# Fitting a nanobody to the strand and helix of a protein adenylyltransferase

An aspartate on an exposed strand was the landmark of this site on a protein adenylyltransferase. It lay among other acidic residues, near a helix bearing leucine, isoleucine and phenylalanine. The starting nanobody met the strand with its long CDR3 loop and covered the helix with residues from all three binding loops and its framework.

Target sequence: MAAEELIKKLKGLKAELQTEYKVKKIGIFGSFVKGEQKKTSDIDVLVEFEEDADLFSLIGLSDFLKTKLKREVDVVPERALRKELRASILRDVVYV

Starting nanobody: EVQLVESGGGVVQPGGSLRLSCAASGFTSRNYIDYWYRQAAGIERELIAAIDSPDIINVVDSVKGRFTISRDNSENTMYLQMNSLRAEDTGLYYCARLYSGGDSEYLYSFNRHSWGQGTLVTVSS

This is the structural model for those sequences.
Amino acid sequence: MAAEELIKKLKGLKAELQTEYKVKKIGIFGSFVKGEQKKTSDIDVLVEFEEDADLFSLIGLSDFLKTKLKREVDVVPERALRKELRASILRDVVYV
Amino acid sequence: EVQLVESGGGVVQPGGSLRLSCAASGFTSRNYIDYWYRQAAGIERELIAAIDSPDIINVVDSVKGRFTISRDNSENTMYLQMNSLRAEDTGLYYCARLYSGGDSEYLYSFNRHSWGQGTLVTVSS
């Protein structure tokens, strides 16, 4: 799956992500953005949740994306990023 | 091999209590979210309680004040204390874990789900 195809799929899901999983912003980063993805690579997504999101939002989002993208998805909440990784991830991320 | 095993289900009268246990083994990740979901016949599964830490816990409104999730990391076991049980609480209860499977470079990331085989709770008079 190419990065352009992944971005298109995520754009098509945006309304559900916002209403069902309280996703404020979502972007891709890692191997898919760099064009280094393998057939088995996890999709790396960076997620900013709404203020009222909870653990159910995160659990549900992880399951939803795996089902829709038919691939393992590594869900990284932006709020949980370590300072050391933040600059590099934010530099490379492609928001949808 | 990762494994989650539920126990403690049974038959109880309305107003009664049960304590479900979920024993985890084979997990090596340090960051994980434990949760319970339940499924009654003909109904979609329902997430009912989740725990990240003693300070980060969520419980669905329909069981709030009646069910309590807790965790004993020293015994790799999570619990669901169910009080004031009602007929509508009848169903198959599954414990589950959302965790990072080995390869994540990120401190707090989640890319794997595991779940148990379920334990039956029947609330009937």

All structures and binding effects here, however plausible, were computed rather than measured. Each mutant was built on the best design so far and compared with it.

## CDR3 along the strand and its acidic neighbors

Tyr108→Arg + Phe110→Tyr was favored by the calculation and became the best design so far. Binder Tyr110 kept the backbone hydrogen bond with target Val75 and the contact with Leu58, and added Pro77, a good partner for an aromatic ring. Binder position 108 moved from target Ala80 to Arg82, bringing two positive charges together. The added packing may have outweighed that repulsion, but neither change was tested alone.

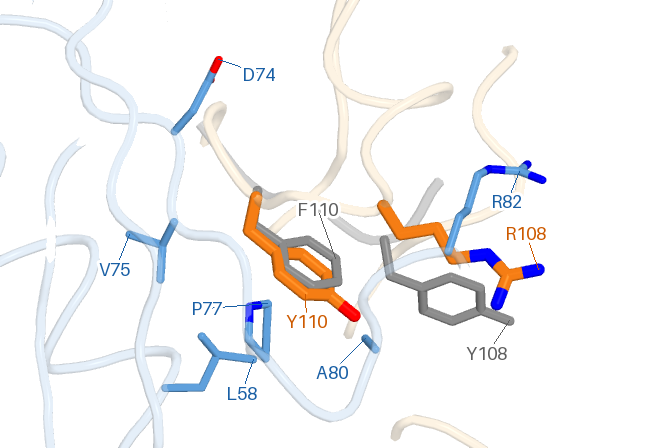
Tyr108→Arg + Phe110→Tyr, with old side chains gray, new ones orange, and target residues including Leu58, Pro77 and Arg82 blue. Dashes in these pictures mark polar contacts in a single prediction; some don't hold up in repeat predictions, and the text doesn't count them.

The calculation disfavored Arg112→Ser + His113→Thr. Binder Arg112 had formed salt bridges with target Asp42 and Glu72, whereas serine only grazed Glu72. Threonine lost the histidine's hydrogen bond to target Ser62 and found no lasting partner. Both replacements were probably too short to span those gaps.

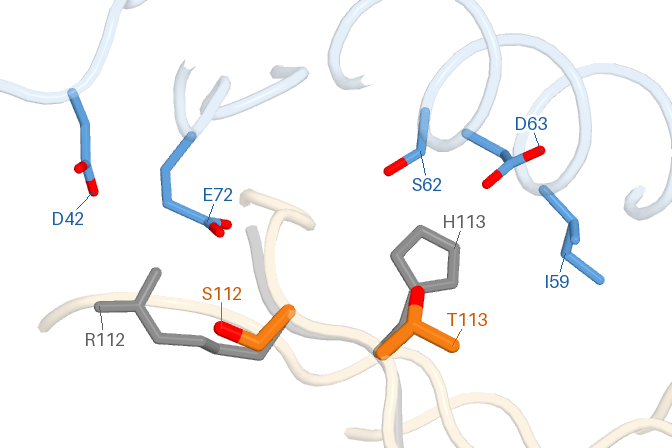
Arg112→Ser + His113→Thr beside target Asp42, Ser62 and Glu72.

Leu107→Phe + Asn111→Asp was also disfavored. Phenylalanine settled against target Val76 and Leu81, where leucine had made only glancing contacts with the site. But binder Asn111 had hydrogen-bonded to target Asp42 and Asp74, and aspartate put a negative charge beside both. That repulsion plausibly cost more than the ring gained.

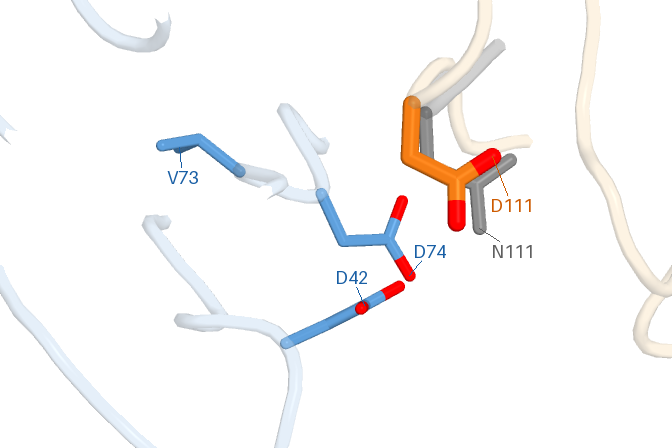
Asn111→Asp near target Asp42 and Asp74.

Glu105→Tyr + His113→Asn was disfavored by the calculation. Tyrosine reached target Leu85 from a position that had lacked a steady partner. Asparagine, however, gave up the bond to target Ser62 and merely brushed Lys66, while binder Ser104 lost its bond to target Asp74. The new hydrophobic contact apparently did not compensate.

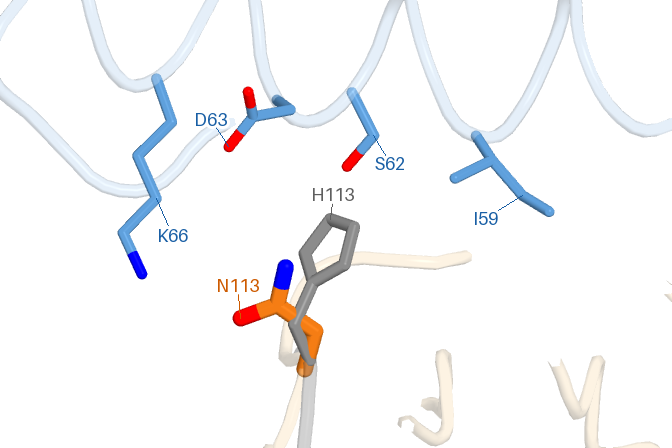
His113→Asn with target Ser62, Asp63 and Lys66.

With Ser109→Val + His113→Lys, the calculation again disfavored the mutant. Binder Ser109 had rested against target Asp74 and Val76, and the branched valine kept only Asp74. Lysine exchanged the bond to target Ser62 for a salt bridge with Asp63. Exposed charge pairs compete with water, so this one may have been worth little.

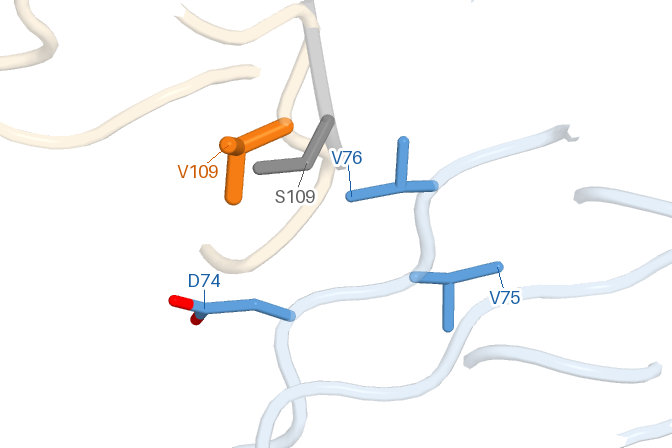
Ser109→Val against target Asp74, Val75 and Val76.

## The hydrophobic helix and the CDR3 contacts beside it

Ile33→Tyr + Asn111→Leu was strongly disfavored. Binder Ile33 had touched target Leu55, Leu58 and Ile59, and tyrosine lost Ile59. Leucine could not reproduce the asparagine's hydrogen bonds to target Asp42 and Asp74, and ended up against Leu58 as the nanobody shifted. Extra bulk, lost polar bonds or both could have caused the move.

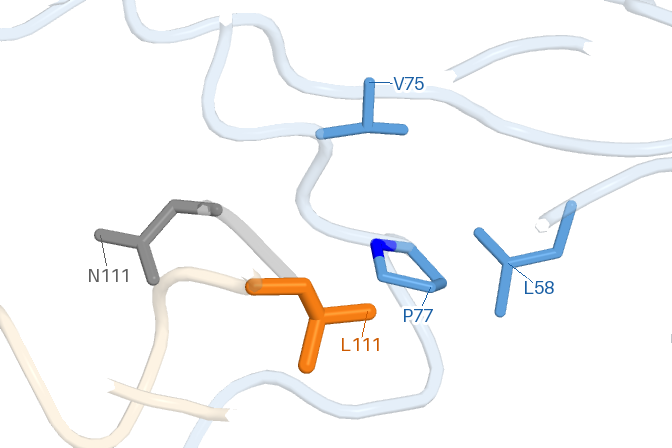
Asn111→Leu near target Leu58, Val75 and Pro77, with the old binder overlaid on the new pose.

The calculation disfavored Leu107→Val + His113→Gln. Valine found target Arg82 in place of leucine's loose contacts, but glutamine only skimmed target Ile59 and Asp63. Although glutamine can form hydrogen bonds, it did not preserve the one to target Ser62, suggesting that histidine's geometry mattered.

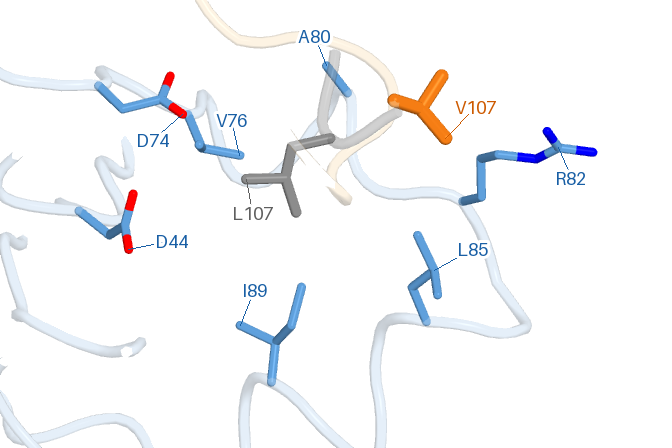
Leu107→Val among target Val76, Arg82, Leu85 and Ile89.

Asn58→Tyr + Arg108→Asp was heavily disfavored by the calculation. Aspartate turned the repulsion with target Arg82 into a salt bridge, seemingly a good trade. Meanwhile, tyrosine stayed against target Asp54 and Phe56 but lost both the packing with Leu55 and the hydrogen bond to its backbone. That loss was the likelier cause, though the pair left it unproven.

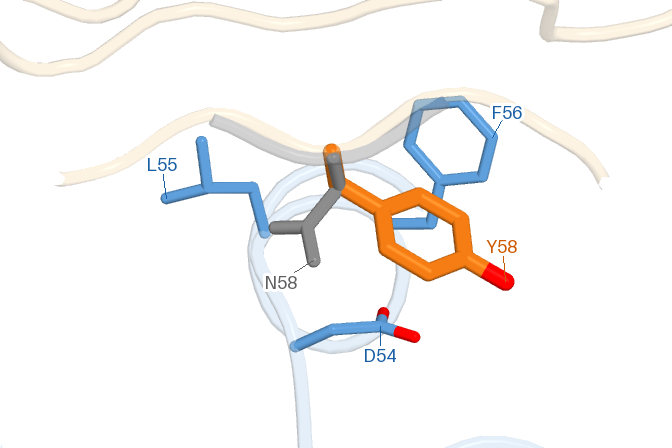
Asn58→Tyr beside target Asp54, Leu55 and Phe56.

Tyr35→Leu + Leu98→Trp came out disfavored. Binder position 35 still met target Ile59, while tryptophan kept Ile59 and Ser62 but swapped Leu58 for Asp63. Binder Ile33 also lost its hold on target Leu55, Leu58 and Ile59, as though the large ring had propped the hydrophobic surfaces apart.

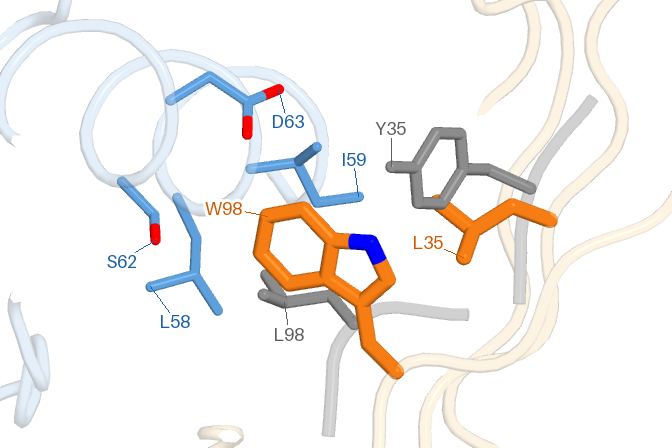
Tyr35→Leu + Leu98→Trp facing target Leu58, Ile59, Ser62 and Asp63.

The calculation likewise disfavored Ser104→Tyr + His113→Leu. Tyrosine leaned on target Asp74 without the serine's hydrogen bond, and leucine replaced the bond to target Ser62 with a faint touch on Ile59. Packing seemed a poor substitute for hydrogen bonding at these polar spots.

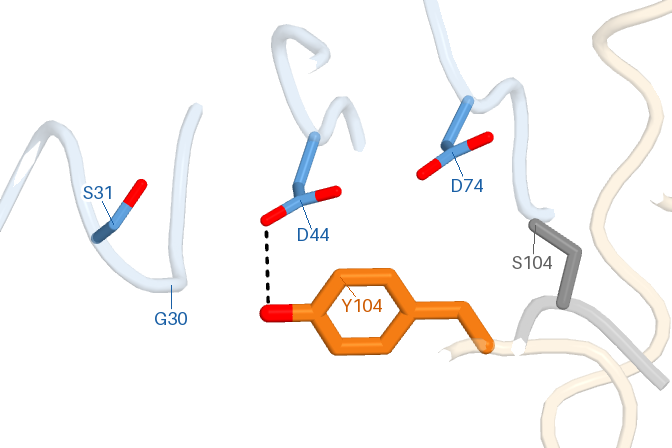
Ser104→Tyr near target Ser31, Asp44 and Asp74.

Leu98→Val + Tyr110→Arg was disfavored by a wide margin. The shorter valine scarcely reached the helix that leucine had covered. Arginine made no lasting contact, giving up target Leu58, Pro77 and the backbone bond with Val75, and the nanobody changed position. Together, the changes probably removed much of the hydrophobic support between helix and strand.

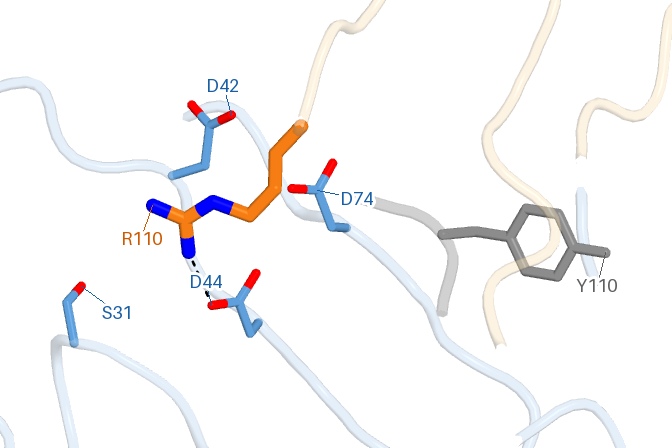
Tyr110→Arg with target Asp42, Asp44 and Asp74, the old binder superimposed on the new pose.

The calculation strongly disfavored Ile33→Tyr + Arg112→Tyr. Binder Tyr33 again missed target Ile59, and Tyr112 lay against target Glu72 without the arginine's salt bridges. The nanobody shifted in both mutants carrying Tyr33, hinting that the ring fitted poorly, although both also lost bonds to the acidic patch.

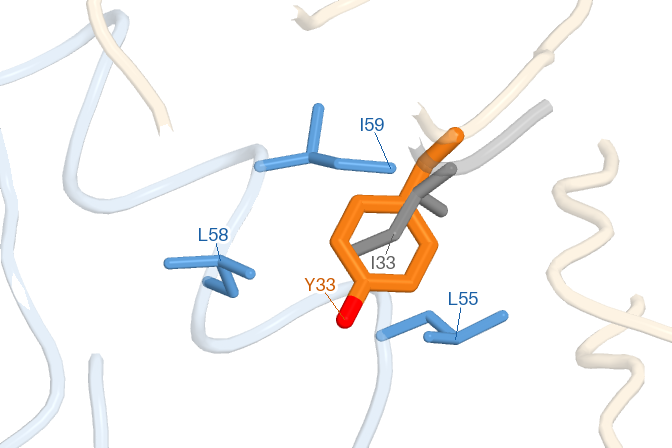
Ile33→Tyr against target Leu55, Leu58 and Ile59.

Asn58→Ile + Ser109→Ile was also heavily disfavored. Both isoleucines kept their predecessors' packing partners, but binder Ile58 had no side-chain amide to bond with the backbone of target Leu55. That missing bond, perhaps with crowding at the strand, could explain why such similar contacts fared so differently.

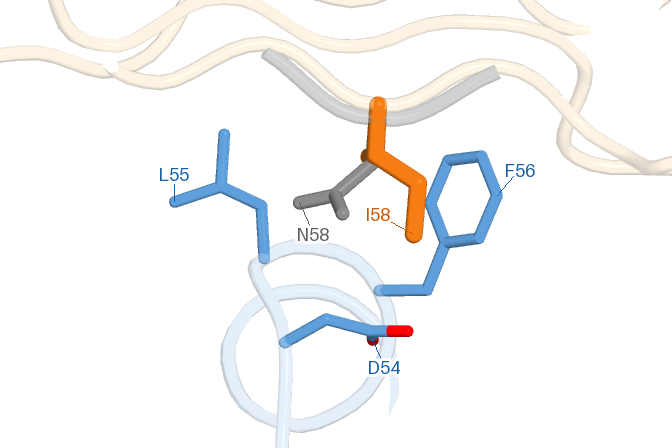
Asn58→Ile with target Asp54, Leu55 and Phe56.

Ile33→Leu + Ser104→Lys was favored by the calculation, and both changes were carried forward. Leucine retained target Leu58 and Ile59 while releasing Leu55. Lysine replaced a hydrogen bond to target Asp74 with salt bridges to Asp44 and Asp74. A positive charge suited that acidic patch in principle, but leucine's different shape could equally have supplied the gain.

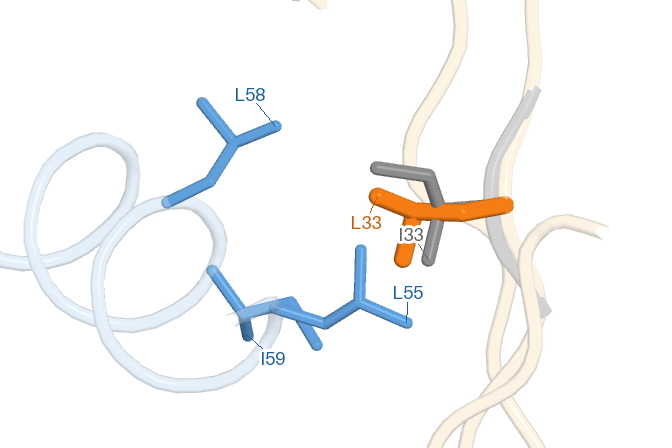
Ile33→Leu beside target Leu55, Leu58 and Ile59.

## The strand around target Asp74

The calculation favored Lys104→Ser + Ser109→Gly, making it the best design so far. Serine gave up the salt bridges and restored the hydrogen bond to target Asp74. Glycine only grazed the strand where binder Ser109 had pressed on it. Nearby, binder Tyr110 gained a backbone hydrogen bond to target Asp74, and binder Tyr106 engaged target Arg82 and Glu84. Glycine may have let the loop settle better, though its effect was not isolated.

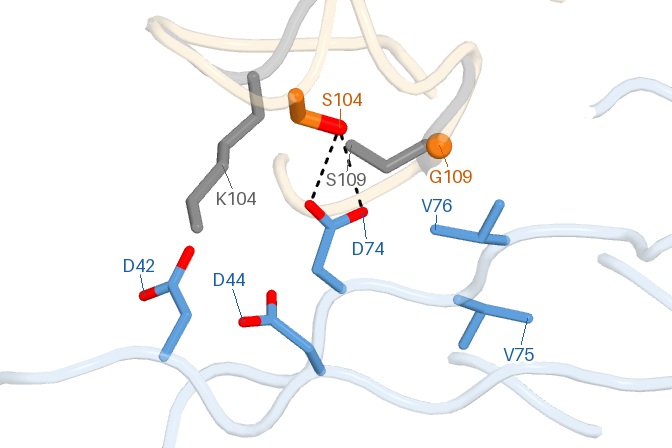
Lys104→Ser + Ser109→Gly near target Asp44, Asp74, Val75 and Val76.

Tyr35→Leu + Gly109→Leu was strongly disfavored. Binder Leu35 kept target Ile59, and Leu109 reached target Pro77 where glycine had hardly met the strand. Binder Arg108 gained a salt bridge with target Asp74, while binder Ser104 lost its bond there. The loop appeared to have rearranged around the added bulk.

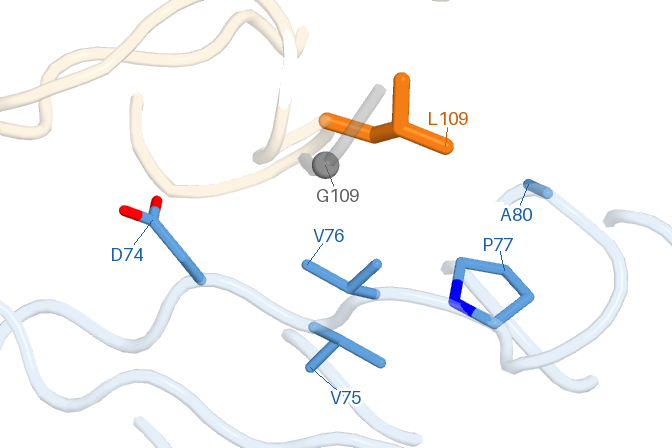
Gly109→Leu alongside target Asp74, Val76 and Pro77.

Asn111→Tyr + His113→Gln was sharply disfavored by the calculation. Tyrosine stayed against target Asp74 but lost the hydrogen bond to Asp42, and glutamine again failed to bond with target Ser62. The earlier glutamine mutant had suffered less, which cast suspicion on the tyrosine, although the backgrounds and partner changes differed.

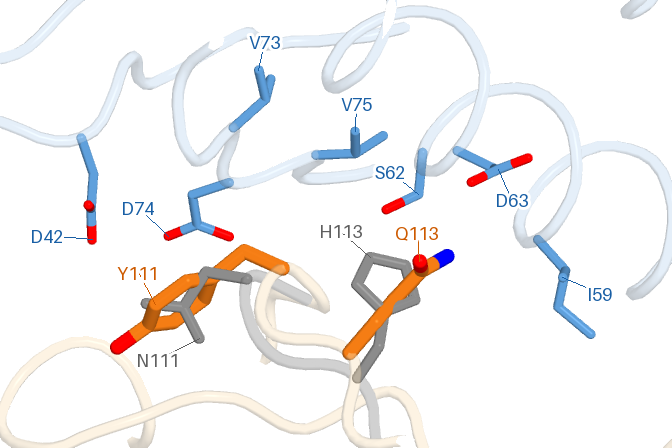
Asn111→Tyr + His113→Gln with target Asp42, Ser62 and Asp74.

The calculation strongly disfavored Ile51→Tyr + Gly109→Phe. Binder position 51 hardly reached target Leu55 with either side chain. Phenylalanine pressed on target Asp74, which glycine had only skimmed, and binder Tyr106 lost its hold on target Arg82. Crowding at the strand was plausible, though an effect of Tyr51 within the nanobody could not be excluded.

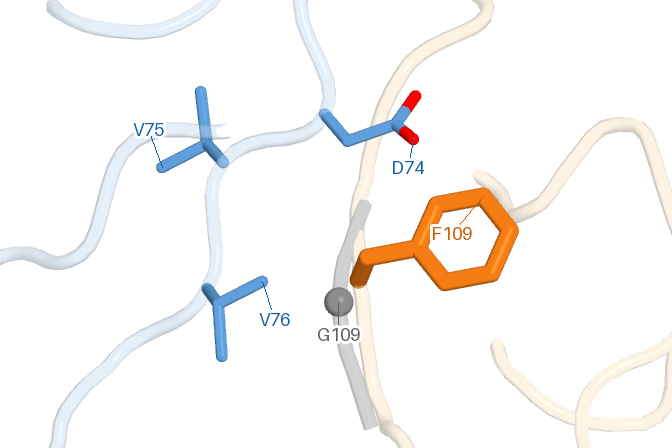
Gly109→Phe against target Asp74, Val75 and Val76.

## The whole interface

The best design overall came from the Lys104→Ser + Ser109→Gly mutant. It differed from the start by Ile33→Leu + Tyr108→Arg + Ser109→Gly + Phe110→Tyr and was strongly favored over it, with a confidently predicted interface.

Final nanobody: EVQLVESGGGVVQPGGSLRLSCAASGFTSRNYLDYWYRQAAGIERELIAAIDSPDIINVVDSVKGRFTISRDNSENTMYLQMNSLRAEDTGLYYCARLYSGGDSEYLRGYNRHSWGQGTLVTVSS

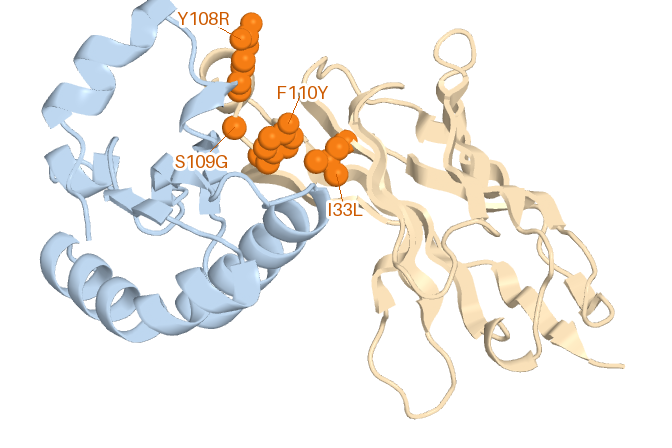
The final complex, with the target pale blue, the binder pale orange and side chains that differ from the start as orange spheres.

Over the target's hydrophobic helix, the predictions favored medium-sized aliphatic side chains, with leucine at binder positions 33 and 98, alongside Tyr35. Binder Asn58 supplied a hydrogen bond to the helix backbone that neither replacement preserved. Along the strand, they favored a loop with glycine at 109 and tyrosine at 110, the latter bridging target Leu58 and Pro77 while its backbone paired with Val75.

The polar contacts were best served by binder Ser104 at target Asp74, binder Asn111 and Arg112 at target Asp42, and binder His113 at target Ser62. Because changes came in pairs, these individual preferences remain inferences. The predictions argued against large rings at binder positions 33 and 98, anything bigger than serine at 109, a negative charge at 111, and giving up established hydrogen bonds merely to add packing.